# Fitting a nanobody to histidinol-phosphatase

A surface that mixes charged and nonpolar side chains poses a chemical problem: a binder must cover the oily groups while replacing the water it strips from the polar ones. The site considered here, formed by helices and loops of a Lachnospiraceae histidinol-phosphatase, was such a surface.

Target sequence: MLANYHTHTIRCKHAAGSEREYIEAAIKKGYKILGFSDHVPQPYPEGFVSGIRMDMSELEDYTSTLVSLREEYKDKIQILIGYEVEYSHRFFDRLMDELRKFPLDYMILGQHFAPNEVDGFYVGAPTNDEDKLKAYVDLAIEGMETGLFTYLCHPDLMNYTGDEEKYLKHMRRIVEASIELDFPLELNVYGFIDGRHYPSDRFFKMASEMGAKFVIGCDAHDPRVLINPEDVPEFNEFLKRNKIEYGDNIVDIIRP

Starting nanobody: EVQLVESGGGVVQPGGSLRLSCAASGFPINKYRMSWVRQAPGKGPEWVSWILAYFGFTFYADSVKGRFTISRDNSKNTLYLQMNSLRPEDTALYYCARDYREDFPRYIEYSSQGTLVTVSS

Modelled complex:
């Protein structure tokens, strides 16, 4: 594959490696495009500190560092400057006002909380609560409908443990929105190699049968996770059994 | 039924070595992230080492880097922790876990009961 758009940095407080180390690893793997998409800082209320994202005050340093590296490496690899972004009713408009002050090439939609990190629940925690499943689906679709995101990260992060029929009923709505909006769905490499509940056969079998578009995202929290699917025989088996093709993995980015 | 059974704890002098074992049943260990967690008296849990699914990338807490080695034997469905150059501060209850570390709170799905490691000087 020639592109990866899902790459974190040490700024998110739970990843390793400098920006330069990620770029060098990507070049060694034969990538032509590397997008940085760290967890976006959020304009949270005073007194709330996220343990998983940089501070709003780091936006200028984040973007200026990547602009400098993009120029340094321009003859070797295309570097895109972006974020993995939570959509939320409470924070999104203020967030966009702040992000537009700095270089921004793209955003990928990463819905980890519903309705948001301050007021909500983590969607990856196991639950049999259908209301939580519906809340995730509703919020992910609203984010997709903004037209500001390039694709949906780990769409099956929602860890519903109730009836499979109810799971598929609600999650089918994401696939329908994806097809209608021509909005790619991510196959998450880090989730696979970390042994998480995603990517899952139950979601991707349905999505593939319905004709959704796919993208491979490394979700790299360590430069070693910048891999090609062919380096992981078990991941290739997952792709084959779900009839998923990714080509060069180059997608049309949406400039927010 | 998912089950994890650990062994290999005991009393050892500073500078000594121990090898912990964790036999898994009900799932193949190479398809999940597996961890060694320790809890010293009066302290919270500390993830000392973990191994990712498939490729088996290994990770270590700074407190144990260079002294501890995590490994697995997929044919025996068993996780190991080789602990070398043991120090009194390594004294803890050690257990293995099939955990689910998201970018957010760490989450243990299954764990063993634990085996005590005592490093006495």
């Amino acid at each position: 594959m020639l592109a990866n758009y899902h790459t974190h940095t040490i700024r998110c407080k739970h990843a390793a490696g400098s920006e330069r180390e990620y770029i060098e690893a990507a070049i060694k793997k034969g990538y032509k495009i590397l997008g940085f998409s760290d967890h976006v800082p959020q304009p949270y209320p005073e007194g709330f500190v996220s343990g998983i994202r940089m501070d709003m005050s780091e936006l200028e340093d984040y973007t200026s560092t990547l602009v400098s590296l993009r120029e340094e490496y321009k003859d070797k690899i295309q570097i895109l400057i972006g974020y993995e972004v939570e959509y939320s009713h409470r924070f999104f408009d203020r967030l966009m006002d702040e992000l537009r002050k700095f270089p921004l090439d793209y955003m990928i939609l990463g819905q980890h909380f519903a309705p948001n990190e301050v007021d909500g629940f983590y969607v990856g925690a196991p639950t049999n609560d259908e209301d939580k499943l519906k809340a995730y689906v509703d919020l992910a679709i609203e984010g997709m409908e903004t037209g500001l995101f390039t694709y949906l990260c780990h769409p099956d992060l929602m860890n519903y443990t109730g009836d499979e029929e109810k799971y598929l009923k609600h999650m089918r709505r994401i696939v329908e929105a994806s097809i209608e909006l021509d909005f790619p769905l991510e196959l998450n490499v880090y989730g696979f190699i970390d042994g998480r509940h995603y990517p899952s056969d139950r979601f991707f079998k349905m999505a593939s049968e319905m004709g959704a578009k796919f993208v491979i995202g490394c979700d790299a929290h360590d430069p070693r996770v910048l891999i090609n699917p062919e380096d992981v025989p078990e991941f290739n088996e997952f792709l084959k059994r779900n009839k998923i093709e990714y080509g060069d993995n180059i997608v049309d980015i949406i400039r927010p | 039924e998912v089950q994890l059974v650990e062994s290999g704890g005991g009393v050892v002098q500073p500078g000594g070595s121990l090898r912990l074992s964790c036999a898994a049943s009900g799932f193949p260990i190479n398809k999940y992230r597996m961890s060694w967690v320790r809890q010293a008296p009066g302290k919270g849990p500390e993830w000392v080492s973990w191994i990712l699914a498939y490729f088996g990338f290994t990770f270590y807490a700074d407190s144990v880097k260079g002294r501890f080695t995590i490994s697995r034997d997929n044919s025996k469905n068993t996780l190991y922790l080789q602990m070398n150059s043991l120090r009194p501060e390594d004294t803890a209850l050690y257990y293995c876990a099939r955990d689910y570390r998201e970018d957010f709170p760490r989450y243990i799905e299954y764990s063993s009961q634990g085996t005590l490691v005592t490093v006495s000087s």

All structures and binding effects were computed, not measured. Numbering runs sequentially along each chain and follows no antibody scheme. Each variant was built from, and compared with, the best design so far. Mutations lay in or beside the nanobody's binding loops, CDR1 to CDR3, and target residues are identified as such.

## Variant 1: glycine in place of Phe59, tryptophan in place of Glu102

These mutations, at the edge of CDR2 and in CDR3, were predicted to destabilize the complex. One removed an aromatic ring, and the other replaced an acid with a bulky ring system. Neither the start nor the variant could be placed reliably on the target, so contacts offered no explanation.

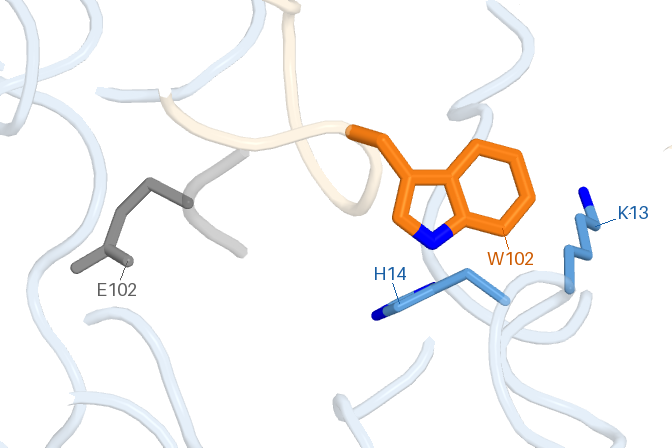
Tryptophan in place of Glu102 near target Lys13 and His14, with the old binder laid onto the new pose (old side chain gray, new orange, target residues blue). Each close-up shows one of several predicted models, with close polar atoms joined by dashes; the discussion ignores those that don't recur across predictions.

## Variant 2: glutamate in place of Tyr32, aspartate in place of Glu102

The result was a predicted loss against the start. CDR1 gained a negative charge and the CDR3 acid became one methylene shorter, but the binding geometry remained too uncertain to assign a cause.

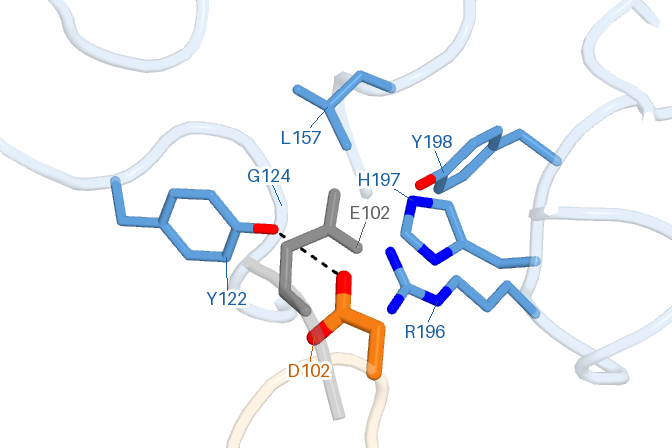
Aspartate in place of Glu102, with target Tyr122, Arg196 and His197.

## Variant 3: tryptophan in place of Arg101, phenylalanine in place of Tyr107

This CDR3 pair was predicted to be tolerated, with essentially no change, and the start was retained. Trp101 made a backbone hydrogen bond with target Arg196, and Phe107 lay against target Pro126. Aromatic rings often pair well with proline, but plausible contacts alone did not amount to an advantage.

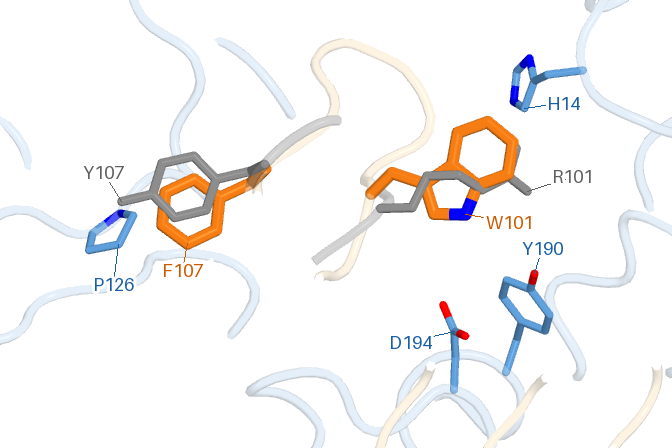
Tryptophan in place of Arg101 and phenylalanine in place of Tyr107, with target His14, Pro126, Tyr190 and Asp194.

## Variant 4: leucine in place of Phe57, aspartate in place of Glu102

A large predicted gain made this the best design so far. The nanobody now had a defined placement, with Leu57 of CDR2 against target Arg224, while Asp102 touched and hydrogen-bonded to target Tyr122. Leucine can fit along an arginine's hydrocarbon stem, and aspartate holds its acceptor oxygens near the backbone. Asp102 had also appeared in variant 2, however, so it did not guarantee a gain. Both mutations were carried forward.

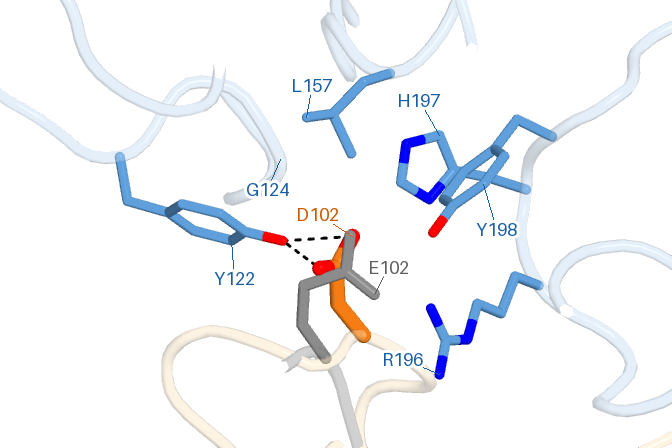
Aspartate in place of Glu102, among target Tyr122, Gly124, Arg196 and Tyr198.

## Variant 5: isoleucine in place of Leu57, leucine in place of Phe59

Together these were predicted to destabilize the complex severely. Leu57 had rested on target Arg224 and Phe59 on target Asp222, but the variant had no dependable placement. Both replacements were nonpolar, which suggested that shape mattered here as well as hydrophobicity.

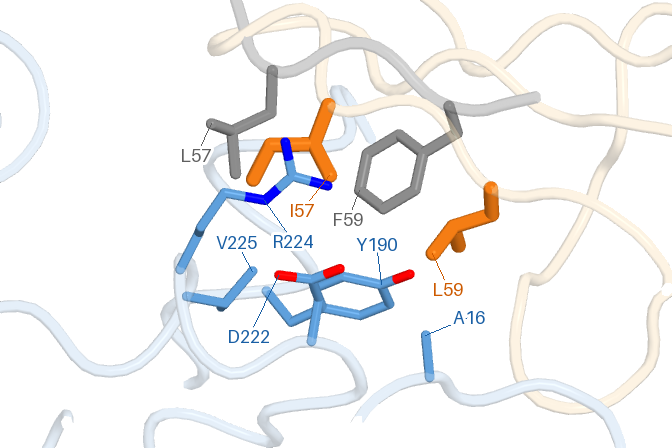
Isoleucine in place of Leu57 and leucine in place of Phe59, with target Asp222, Arg224 and Val225.

## Variant 6: tyrosine in place of Asp102, asparagine in place of Asp103

Removing both CDR3 acids was predicted to be highly damaging. Asp102 had bonded to target Tyr122. Asp103, although near the like charge of target Asp219, had formed a salt bridge with target Arg196, hydrogen-bonded to target His221 and touched target His14. Neither replacement kept a persistent contact. Tyr100 also lost its hydrogen bond to target His197, and Phe104 left target His112, so one or both acids may have positioned the wider loop.

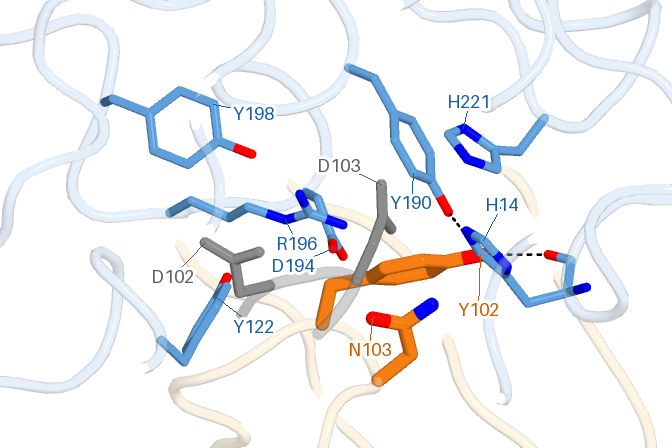
Tyrosine in place of Asp102 and asparagine in place of Asp103, with target Tyr122, Arg196 and His221.

## Variant 7: arginine in place of Tyr54, phenylalanine in place of Leu57

These CDR2 mutations brought a large predicted loss, and the binding geometry became uncertain. Tyr54 had lain against target Phe192 and Glu234, its backbone hydrogen-bonded to that of target Ile193. A flexible cation may have substituted poorly for the ring, or phenylalanine may have fitted target Arg224 less well than leucine.

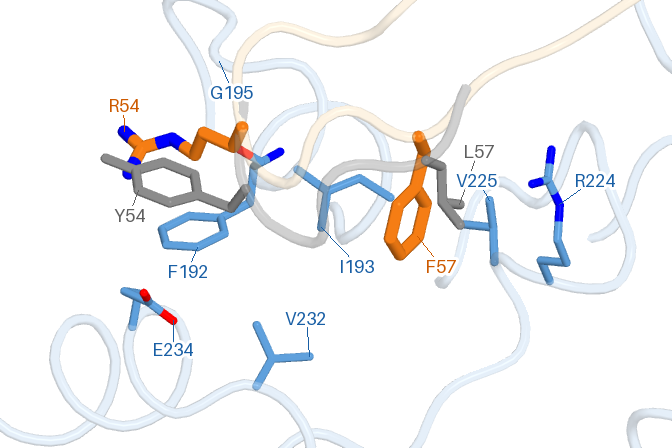
Arginine in place of Tyr54 and phenylalanine in place of Leu57, with target Phe192, Arg224 and Glu234.

## Variant 8: glycine in place of Phe55, proline in place of Tyr107

This pair was predicted to stabilize the complex and was carried forward. Phe55 had contacted target Ile193, Ile227 and Val232, whereas glycine only grazed the last. Tyr107 had brushed target Pro126, and proline found no lasting partner. Elsewhere, Asp102 gained contact with target Arg196, and Arg106 hydrogen-bonded to the backbone of target Gly124. Since glycine frees a backbone and proline restricts it, altered loop shapes may have outweighed the lost packing.

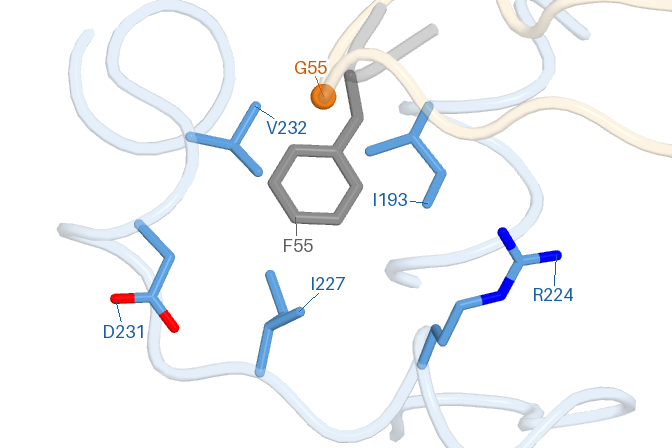
Glycine in place of Phe55, with target Ile193, Ile227 and Val232.

## Variant 9: alanine in place of Arg33, glycine in place of Leu57

Trimming both side chains was predicted to be very damaging and left no reliable placement. Arg33 of CDR1 had formed a salt bridge with target Asp194, and Leu57 had met target Arg224. Alanine lacks the charge and glycine the packing surface, so either could have been responsible.

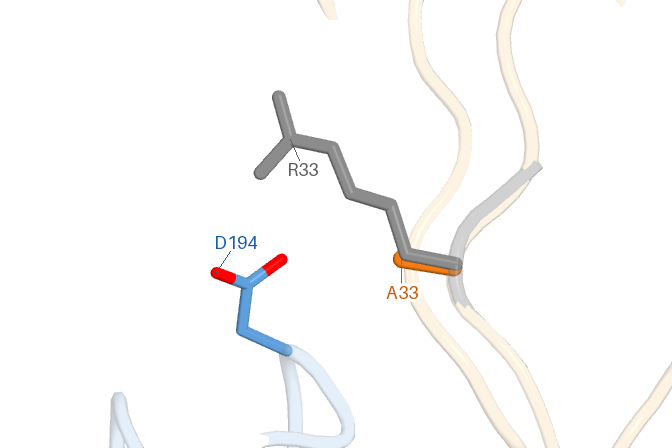
Alanine in place of Arg33 near target Asp194, with the variant laid onto the earlier design's pose.

## Variant 10: histidine in place of Tyr54, glutamate in place of Asp102

The predicted loss was large. His54 kept the backbone bond and the contacts with target Phe192 and Ile193, but no longer reached target Glu234. Glu102 still touched target Arg196 but lost target Tyr122, including the hydrogen bond. Because the acid's charge was preserved, side-chain reach at one or both positions was a plausible cause.

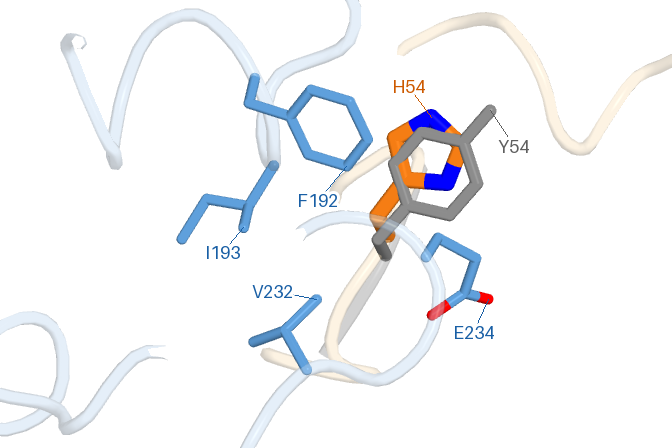
Histidine in place of Tyr54, with target Phe192, Ile193 and Glu234.

## Variant 11: glutamine in place of Leu52, alanine in place of Asp102

These mutations were predicted to destabilize the complex greatly, and no trustworthy geometry emerged. Leu52 of CDR2 had nestled against target Tyr190, Ile193 and Asp194. A polar amide may have suited that partly oily patch poorly, while alanine could not supply aspartate's hydrogen bond to target Tyr122.

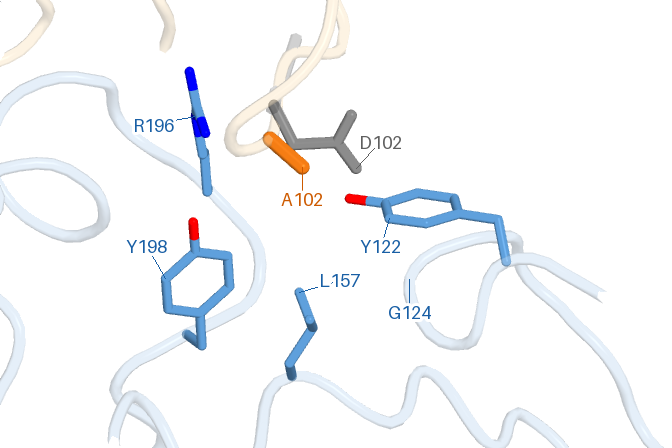
Alanine in place of Asp102, with target Tyr122 and Arg196.

## Variant 12: lysine in place of Arg33, methionine in place of Asp102

A heavy predicted loss followed. Lys33 preserved the salt bridge to target Asp194 but not arginine's packing there. Met102 touched target Tyr122 and Ala125 without a hydrogen bond. Tyr100 and Arg101 gained packing, but the backbone hydrogen bonds linking Arg101 to target Arg196 and Arg106 to target Gly124 disappeared. The added packing apparently could not compensate.

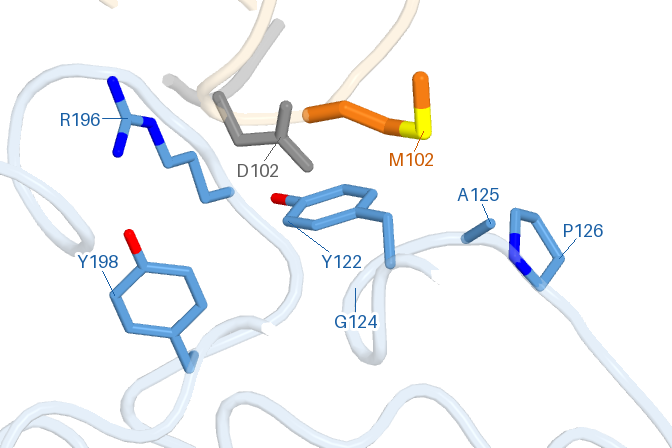
Methionine in place of Asp102, with target Tyr122, Ala125 and Arg196.

## Variant 13: glycine in place of Asp103, phenylalanine in place of Arg106

This combination was predicted to be damaging. The salt bridge from Asp103 to target Arg196 and the bond from Arg106 to target Gly124 vanished, and neither replacement engaged the target steadily. Although Tyr100 gained contact with target Pro126, Arg33, Arg101 and Asp102 each lost an interaction, suggesting that the disturbance spread.

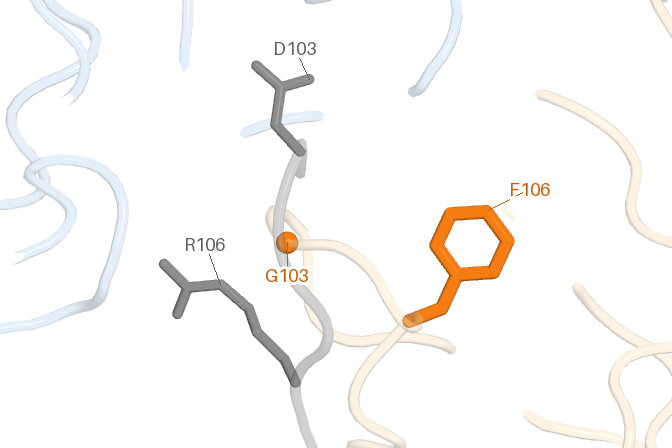
Glycine in place of Asp103 and phenylalanine in place of Arg106, with the old binder laid onto the new pose and no target residue close enough to draw.

## Variant 14: histidine in place of Arg33, serine in place of Tyr100

The complex was predicted to be strongly destabilized, and its geometry was uncertain. Histidine, short and mostly neutral, was unlikely to reproduce the salt bridge to target Asp194. Serine removed a side chain that had touched target Arg196 and His197 and hydrogen-bonded to the latter. The two effects could not be separated.

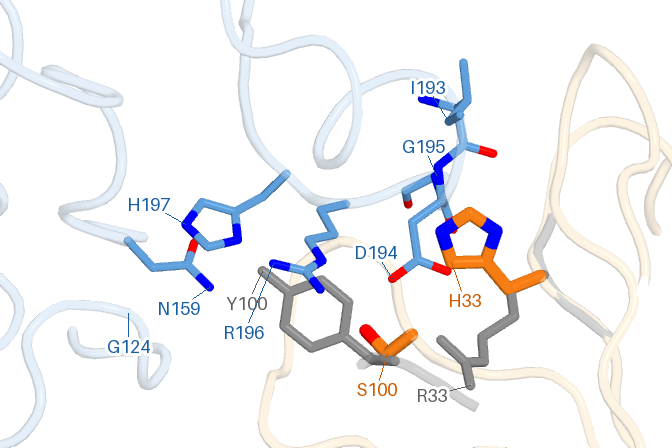
Histidine in place of Arg33 and serine in place of Tyr100, laid onto the earlier design's pose, with target Asp194, Arg196 and His197.

## Variant 15: asparagine in place of Tyr100, tyrosine in place of Pro107

These mutations were predicted to be advantageous, and both were kept. The nanobody shifted, and neither new residue held a steady contact. Target Arg196 and His197 lost their contacts with position 100, and target Arg196 also lost its bond to Arg101 and its packing with Asp102. Arg106 released target Gly124. The contacts did not explain the gain, but Tyr100 was evidently replaceable, making His33 the likelier problem in variant 14.

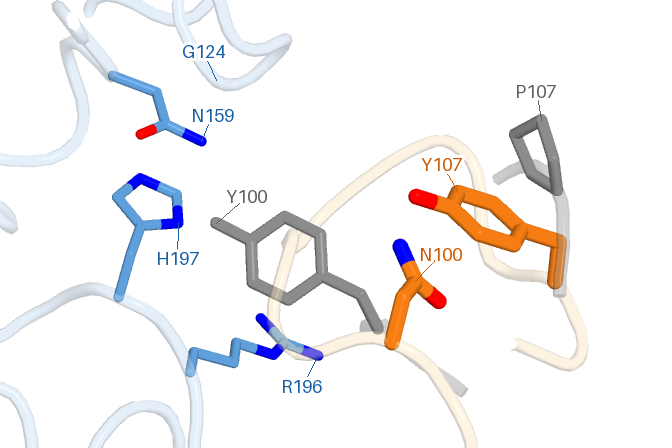
Asparagine in place of Tyr100 and tyrosine in place of Pro107, with target Gly124, Arg196 and His197.

## What the predictions favored

Variant 15 was the best design overall, a large predicted gain over the start with a confidently modelled interface. It carried glycine in place of Phe55, leucine in place of Phe57, asparagine in place of Tyr100 and aspartate in place of Glu102. Position 107 had returned to tyrosine.

Final nanobody: EVQLVESGGGVVQPGGSLRLSCAASGFPINKYRMSWVRQAPGKGPEWVSWILAYGGLTFYADSVKGRFTISRDNSKNTLYLQMNSLRPEDTALYYCARDNRDDFPRYIEYSSQGTLVTVSS

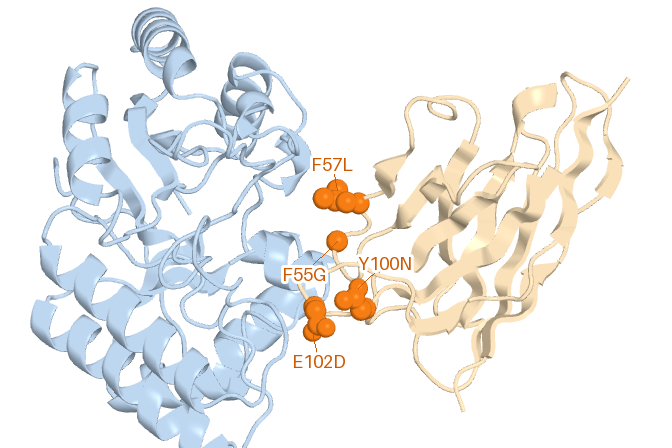
The final complex, with the target pale blue, the nanobody pale orange and side chains that differ from the start as orange spheres.

The predictions favored two complementary charges: Arg33 against target Asp194, and Asp103 against target Arg196. They also favored fitted packing, with Leu52 on target Ile193 and Asp194, Tyr54 across target Phe192, Ile193 and Glu234, and Leu57 on target Arg224. Phe104, never varied, lay against target Tyr122. Backbone hydrogen bonds joined Ala53 and Tyr54 to target Ile193, and Thr58 to target Arg224.

Aspartate was preferred at position 102: although it was not among the final design's main contacts, every variant that replaced it suffered a large predicted loss. Positions 55 and 100 did not need aromatic rings. Because mutations came in pairs, these individual preferences remain inferences. On that basis, the predictions argued against neutralizing either salt bridge, making position 52 polar, reshaping positions 54 and 57, or assuming that a chemically similar side chain would fit equally well.